# Shaping a minibinder for an aphid FLYWCH-type domain

A phenylalanine on a loop is the landmark of this site on a FLYWCH-type domain-containing protein from Aphidinae. Nearby lie strands and helices rich in lysine and arginine. Every structure and outcome described here is a computed prediction, with no experiment behind it.

Target sequence: MEIVKTNNGGNKICFNGHMYVIKHLGKNKITWCCMKASFLKCTGTMYTELQHDNPVEKNPHYHLPDKEEIKVTKCIQKMKDQVTSSRMINPVEIFTENVSQIETATKDRMPTEDPVKRMLRRQRSKNCPINSTMIEARR

Starting binder: MKYKTREEIMKKADEILDEMDRILAEEDPLEAYRKMMKIAKEFFEEVEFGLLPFYIIEEFKEYIERAYKIIEEAEKEQ

The predicted pose of the binder on its target:
Amino acid sequence: MEIVKTNNGGNKICFNGHMYVIKHLGKNKITWCCMKASFLKCTGTMYTELQHDNPVEKNPHYHLPDKEEIKVTKCIQKMKDQVTSSRMINPVEIFTENVSQIETATKDRMPTEDPVKRMLRRQRSKNCPINSTMIEARR
Amino acid sequence: MKYKTREEIMKKADEILDEMDRILAEEDPLEAYRKMMKIAKEFFEEVEFGLLPFYIIEEFKEYIERAYKIIEEAEKEQ
Repeated sequence: MEIVKTNNGGNKICFNGHMYVIKHLGKNKITWCCMKASFLKCTGTMYTELQHDNPVEKNPHYHLPDKEEIKVTKCIQKMKDQVTSSRMINPVEIFTENVSQIETATKDRMPTEDPVKRMLRRQRSKNCPINSTMIEARR
Repeated sequence: MKYKTREEIMKKADEILDEMDRILAEEDPLEAYRKMMKIAKEFFEEVEFGLLPFYIIEEFKEYIERAYKIIEEAEKEQ
């Protein structure tokens, strides 16, 4: 089981090829639901103790586990973290460096440079305090 | 099923995210929220269930949540 943090401060966990978000924080345990629950109505759920111990899968998912998709998601989150932490690093450089560090199977699943560059520019602009309605050349 | 490959899904999602930027920038936050929810729901209904990347789900949720937070903050200032 692996915990992944987001820029919004929320926690996600990865378990057996599925990704989960918090559904309910109980007195003695946490209920997690599949990331695909909201829009895709996947019923996958699991429980952990409050310290994220003793994971127990409960309801089955409507889709197969996908460990490569988890790797893609982690790589993209790392890029988002990097673009947020420094306004000096060019999004193209962030993409190139991070993609060079992943396995070929994961590279084959990654979006191409242009969509990622736009995503990183969008990530950076939502953290900009001045003007979200103008397109600035961010590097 | 309109979107049947990972590449088609990612390309269309990127176009939708650019439109969501415009909607948030130009429209009333409540209308932006409603419009983005509808766009997301319609897109996900046309995507092969197992092909949808997790990062796209996260991106769409972030935009919808941004509109919701703007509405929530405006209500607090009342």

The binder has 78 residues and meets the target with three helices and a loop. Each mutant is made from the baseline, the best design so far, and compared with it.

## Helix 3 and the loop before it

What does F54Y do at the start of the binder's helix 3?

Result: Predicted binding is stronger, and Y54 enters the baseline. Like phenylalanine, it lies against target M19, M35, K36, E69 and T73, with a backbone hydrogen bond to E69. A hydroxyl may suit this partly polar pocket, but the unchanged contacts do not explain the gain.

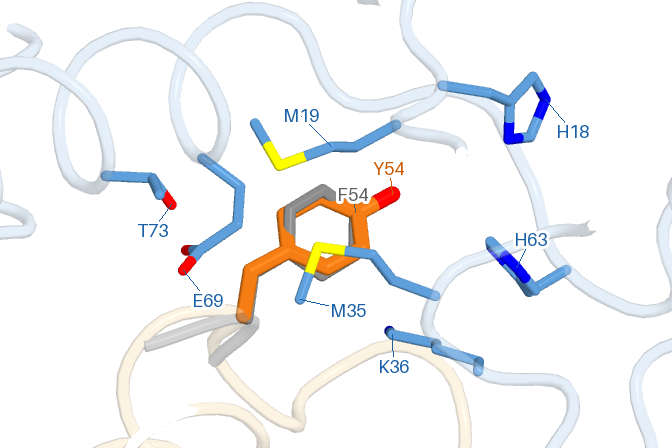
F54Y beside target M19, M35, K36, E69 and T73, with the old side chain gray, the new one orange and target residues blue. Throughout, dashed lines are the polar contacts of just the one model drawn; some don't hold up in repeat predictions, and the text doesn't count them.

How does A74F fare, farther along helix 3?

Result: The swap is predicted to be harmless, and the baseline stays. Both alanine and the much larger ring only graze target R138.

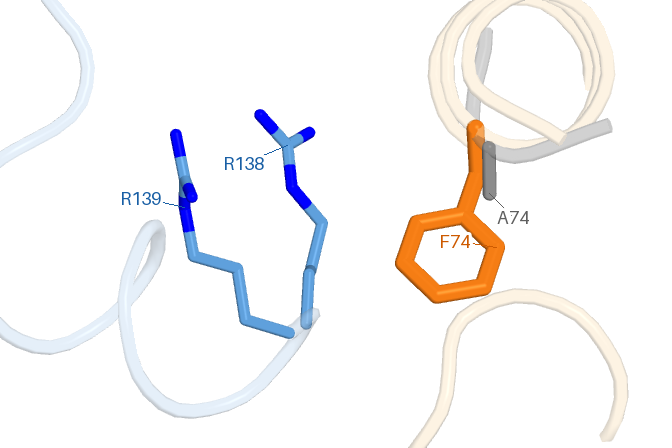
A74F near target R138 and R139.

What follows from F49E in the binder's loop, with R66K in helix 3?

Result: Computed binding goes down, so neither swap is kept. F49 rests on target L40, C42, Y62 and H63 and hydrogen-bonds to K36 through its backbone, whereas glutamate merely brushes L40. Binder K66 also loses arginine's contact with target K126. A charge probably suits the hydrophobic patch poorly, though either swap could contribute.

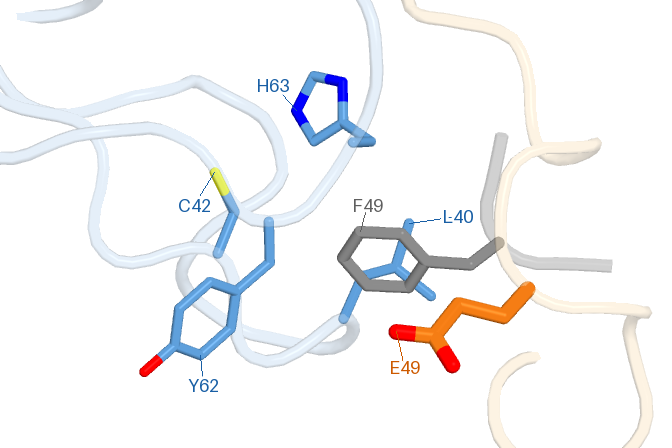
F49E with target L40, C42, Y62 and H63.

## Helix 1 and the central pocket

Where does D21S in helix 1 lead?

Result: Predicted binding is about the same, and the baseline stands. Serine scarcely reaches target R122, which aspartate leans on. Binder E59 gains salt bridges to target R122 and K126, perhaps compensating.

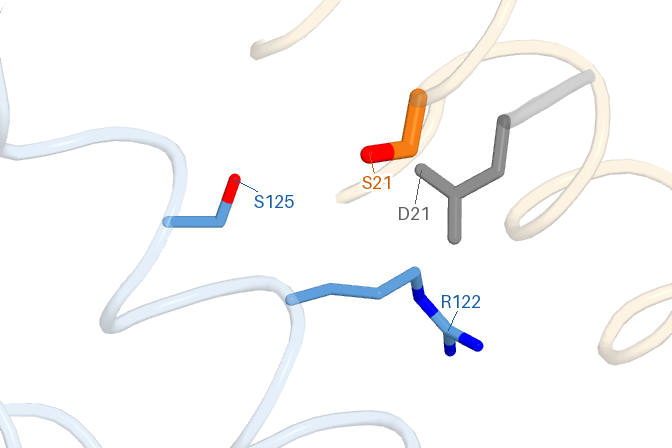
D21S near target R122 and S125.

What about F49L in the loop, with Y54E and I70K in helix 3?

Result: The predicted effect is strongly negative, and all are dropped. Leucine keeps most of the loop's contacts, while K70 loses a faint touch on target M134 and R138. E54 no longer packs against target E69 and T73. Trading a ring for an acid beside E69 is a plausible cause, but it is not isolated.

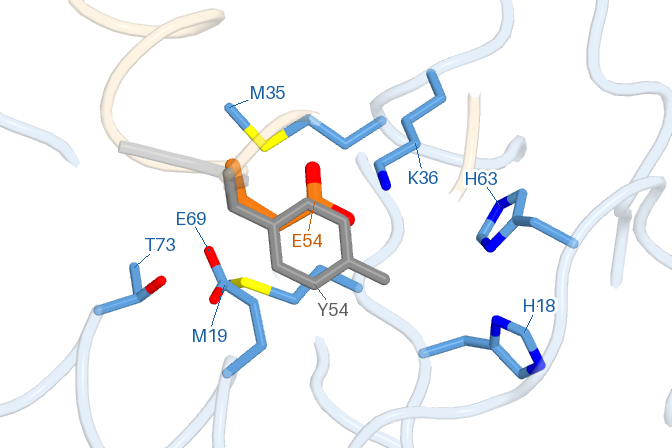
Y54E among target M19, M35, K36, E69 and T73.

Do L17V in helix 1 and E77S near the binder's end matter?

Result: Computed binding holds level, leaving the baseline in place. Valine touches target R122 as leucine does. Serine gives up a salt bridge to target R139, which therefore seems dispensable.

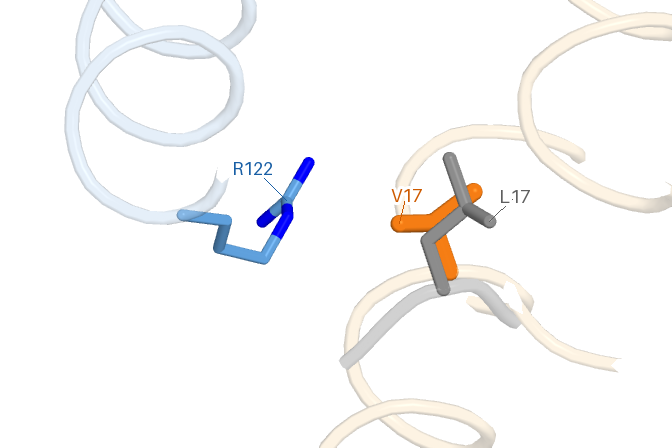
L17V beside target R122.

## Helix 3 and the loop, side by side

What happens with Y54F and E58K, both in helix 3?

Result: Predicted binding is weaker, so both are discarded. F54 stays in the pocket, touching target I70 instead of T73. K58 exchanges a salt bridge with target K12 for a hydrogen bond to Q77, close to the like-charged K80. The first mutant already favors tyrosine, so repulsion need not be the explanation.

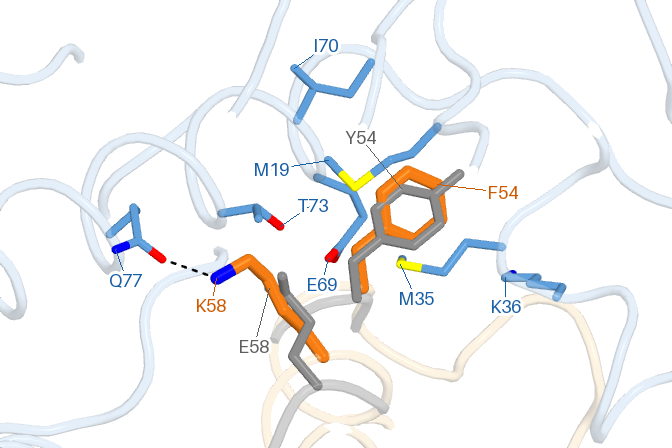
Y54F and E58K with target M19, M35, E69, I70, T73 and Q77.

How do F49I and L52V in the loop combine with Y55F in helix 3?

Result: The trio is predicted to be helpful and joins the baseline. I49 trades contact with target Y62 for packing against K36, and V52 still rests on L40. Both keep their backbone hydrogen bonds to K36. F55 adds target V72 to I76, P111 and M119, and binder I57 now reaches target F39, the landmark ring, and L40. Smaller loop residues may let the surfaces settle together.

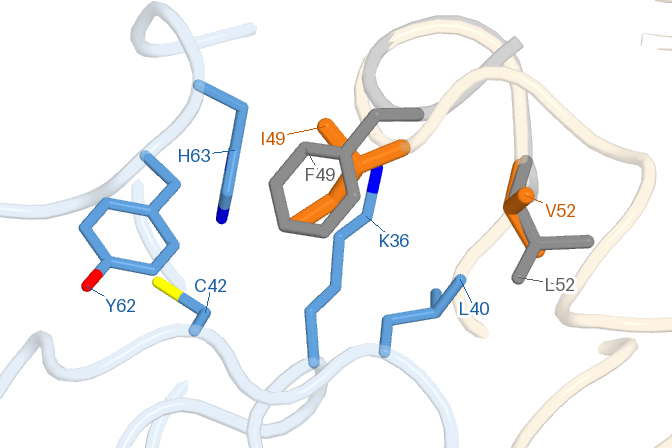
F49I and L52V with target K36, L40, C42, Y62 and H63.

What does the reversal F55Y show on its own?

Result: The predicted effect is neutral, and F55 stays. Tyrosine loses target V72 but keeps I76, P111 and M119. Either ring seems adequate, which points to the loop swaps as the source of the preceding gain.

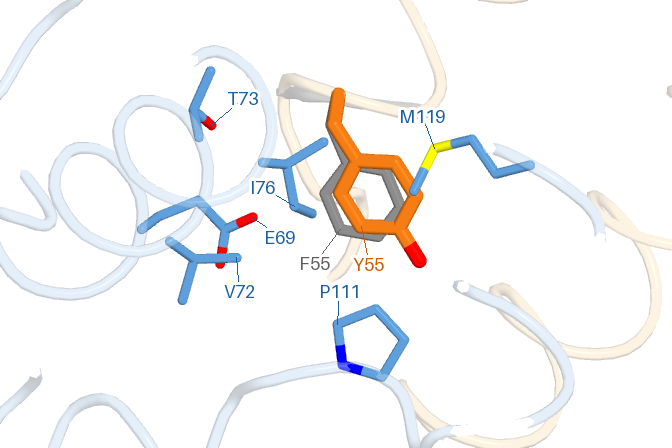
F55Y among target V72, I76, P111 and M119.

What comes of L17P in helix 1, V52A in the loop and E62R in helix 3?

Result: The mutant is roughly equal by the score and is not adopted. P17 meets target R122, despite proline's tendency to disrupt helices, and A52 preserves valine's contacts. R62 loses salt bridges to target K80 and K126 but hydrogen-bonds to Q123, possibly offsetting the loss.

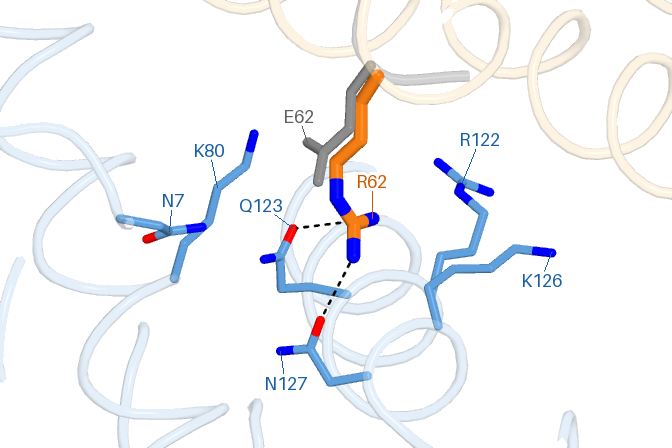
E62R near target K80, Q123 and K126.

How does the binder respond to P53S in the loop and E62D in helix 3?

Result: Computed binding goes up, and both swaps are carried forward. Proline only rests against target E69, whereas serine hydrogen-bonds to it. The shorter D62 keeps the salt bridge to target K126 but not K80, and binder R6 switches from target E69 to D66. The serine bond is a reasonable explanation, though neither swap is tested alone.

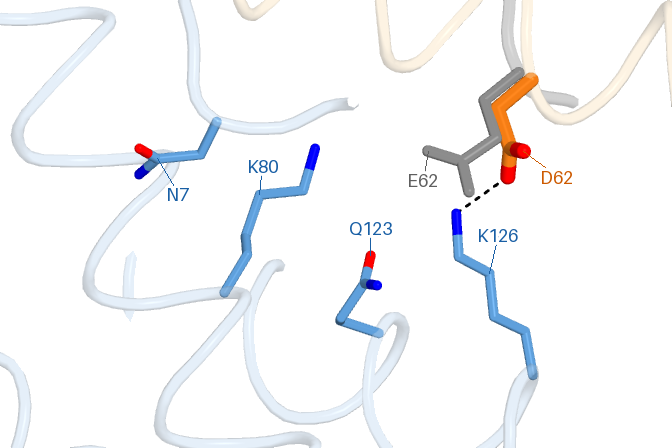
E62D near target K80, Q123 and K126.

## Helices 1 and 2

What is the effect of R6E and D14E in helix 1, with A40D in helix 2?

Result: Predicted binding is much weaker, and the baseline is retained. E6 pairs with target R109 instead of D66. E14 gives up aspartate's salt bridges to target R118 and R122 and hydrogen-bonds to T112, while D40 still touches target F39. The binder shifts, and its L17 and D18 lose R122, suggesting that helix 1 has slipped from its anchor.

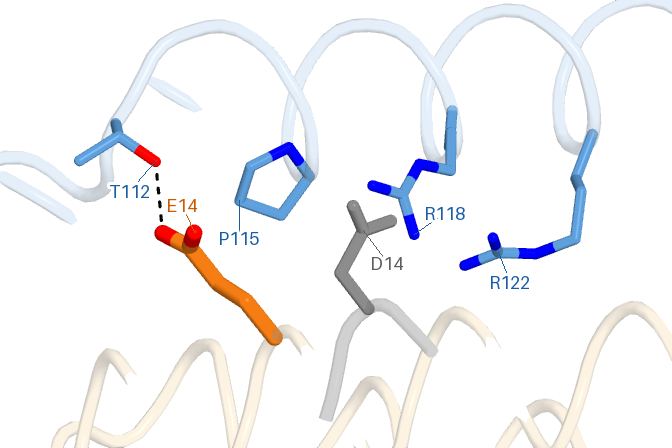
D14E with target T112, P115, R118 and R122.

And F44M in helix 2, paired with S53T in the loop?

Result: This pair is far inferior by the score and is set aside. Methionine keeps target F39 but loses L40, threonine lacks serine's hydrogen bond to target E69, and the binder moves. The missing ring or threonine's extra methyl could be responsible.

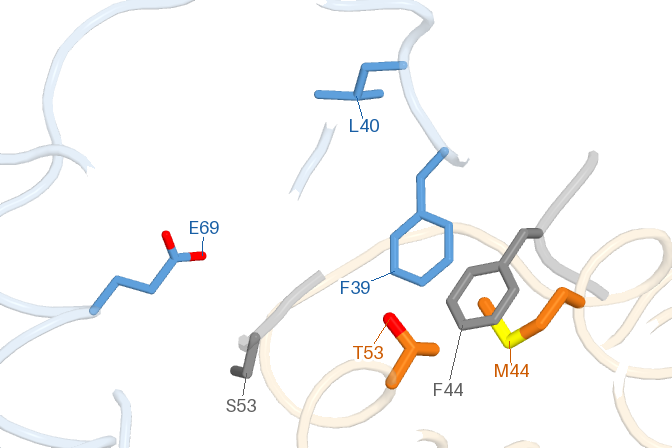
F44M and S53T with target F39, L40 and E69.

## Helices 2 and 3 along the target's strands and loops

What does E58A do in helix 3?

Result: Computed binding hardly moves, and E58 remains. Alanine loses the salt bridge to target K12 and only skims M35, which binder I57 now touches. That bridge appears optional.

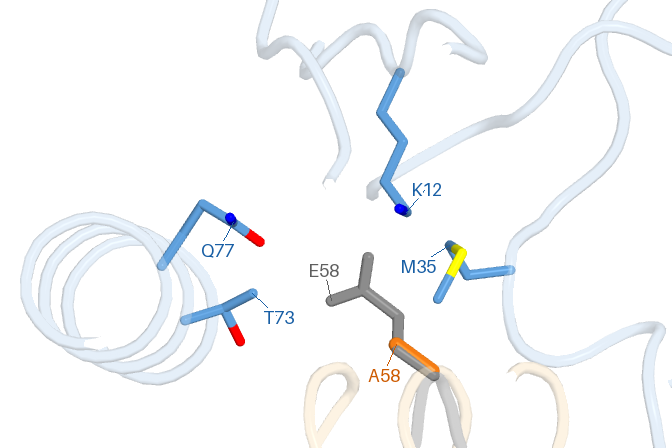
E58A near target K12 and M35.

How do A40E and F44Y play out in helix 2?

Result: The pair is predicted to be harmless, with no change of baseline. E40 touches target F39 as alanine does, and Y44 keeps both F39 and L40. An acid can evidently fit at binder position 40, making the helix 1 swaps likelier causes of the earlier drop with A40D.

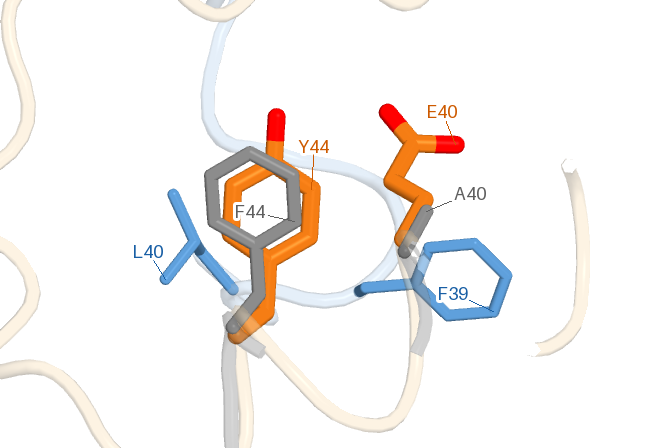
A40E and F44Y beside target F39 and L40.

Where do R6K in helix 1, S53R in the loop and F55Y in helix 3 take the design?

Result: The combination is predicted to be harmful and is not kept. K6 leaves target D66 for E69. R53 also forms a salt bridge with E69 and reaches target R109 and P111, while Y55 again loses V72. Binder M10 and D14 lose target P115. F55Y alone makes no difference on an earlier baseline, so the other swaps may be disturbing helix 1.

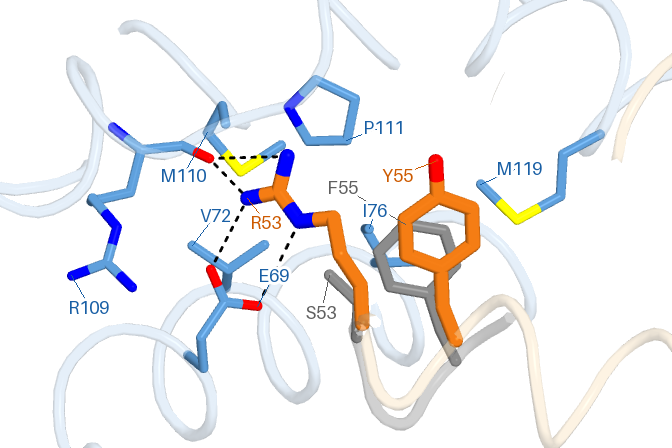
S53R and F55Y with target E69, V72, I76, R109, P111 and M119.

What do Y54E and E77K bring to helix 3?

Result: The predicted effect is negative, and the baseline holds. Neither residue at binder position 77 makes lasting contact. E54 gains a salt bridge to target K12 and a hydrogen bond to T73, but sits near the like-charged E69. It also loses packing on K36 and the hydrogen bond that tyrosine makes to the M19 backbone in this baseline. The new polar contacts apparently cannot replace the ring.

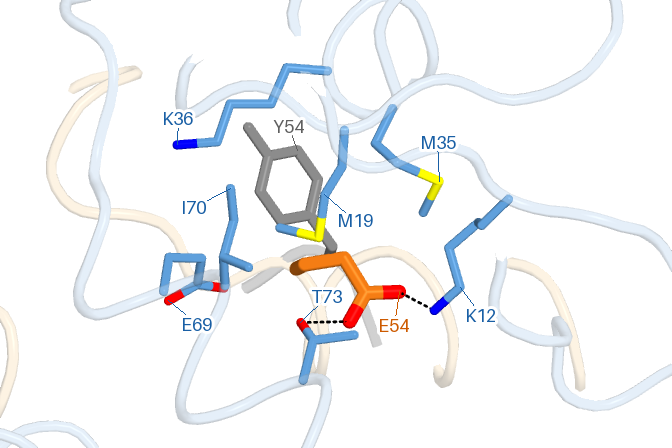
Y54E with target K12, M19, M35, K36, E69 and T73.

## What the target wants

The best design carries F49I, L52V, P53S, F54Y, Y55F and E62D. It is far superior to the start by the score, and its interface is predicted with confidence.

Final binder: MKYKTREEIMKKADEILDEMDRILAEEDPLEAYRKMMKIAKEFFEEVEIGLVSYFIIEEFKDYIERAYKIIEEAEKEQ

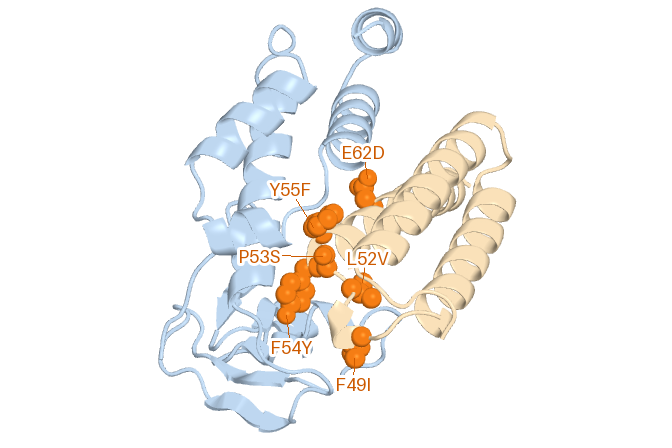
The final complex, with the target pale blue, the binder pale orange and side chains that differ from the start as orange spheres.

The predictions favor tyrosine at binder position 54, in the pocket formed by target M19, M35, K36, E69 and T73. Either phenylalanine or tyrosine serves at 55, against target I76, P111 and M119, and at 44, against F39 and L40.

In the binder's loop, they favor compact hydrophobic residues at 49 and 52, with backbone hydrogen bonds to target K36, and serine at 53 facing target E69. Helix 1 appears best left with R6 near target D66 and with D14 paired to target R118 and R122. Binder positions 17, 21, 40, 58, 62, 74 and 77 tolerate at least some change.

The swaps to avoid, each seen only alongside others, are glutamate at binder positions 49 or 54, bulkier replacements for S53, loss of the ring at 44, and changes to R6 and D14. Adding a salt bridge is no guarantee of stronger predicted binding, especially when it costs packing.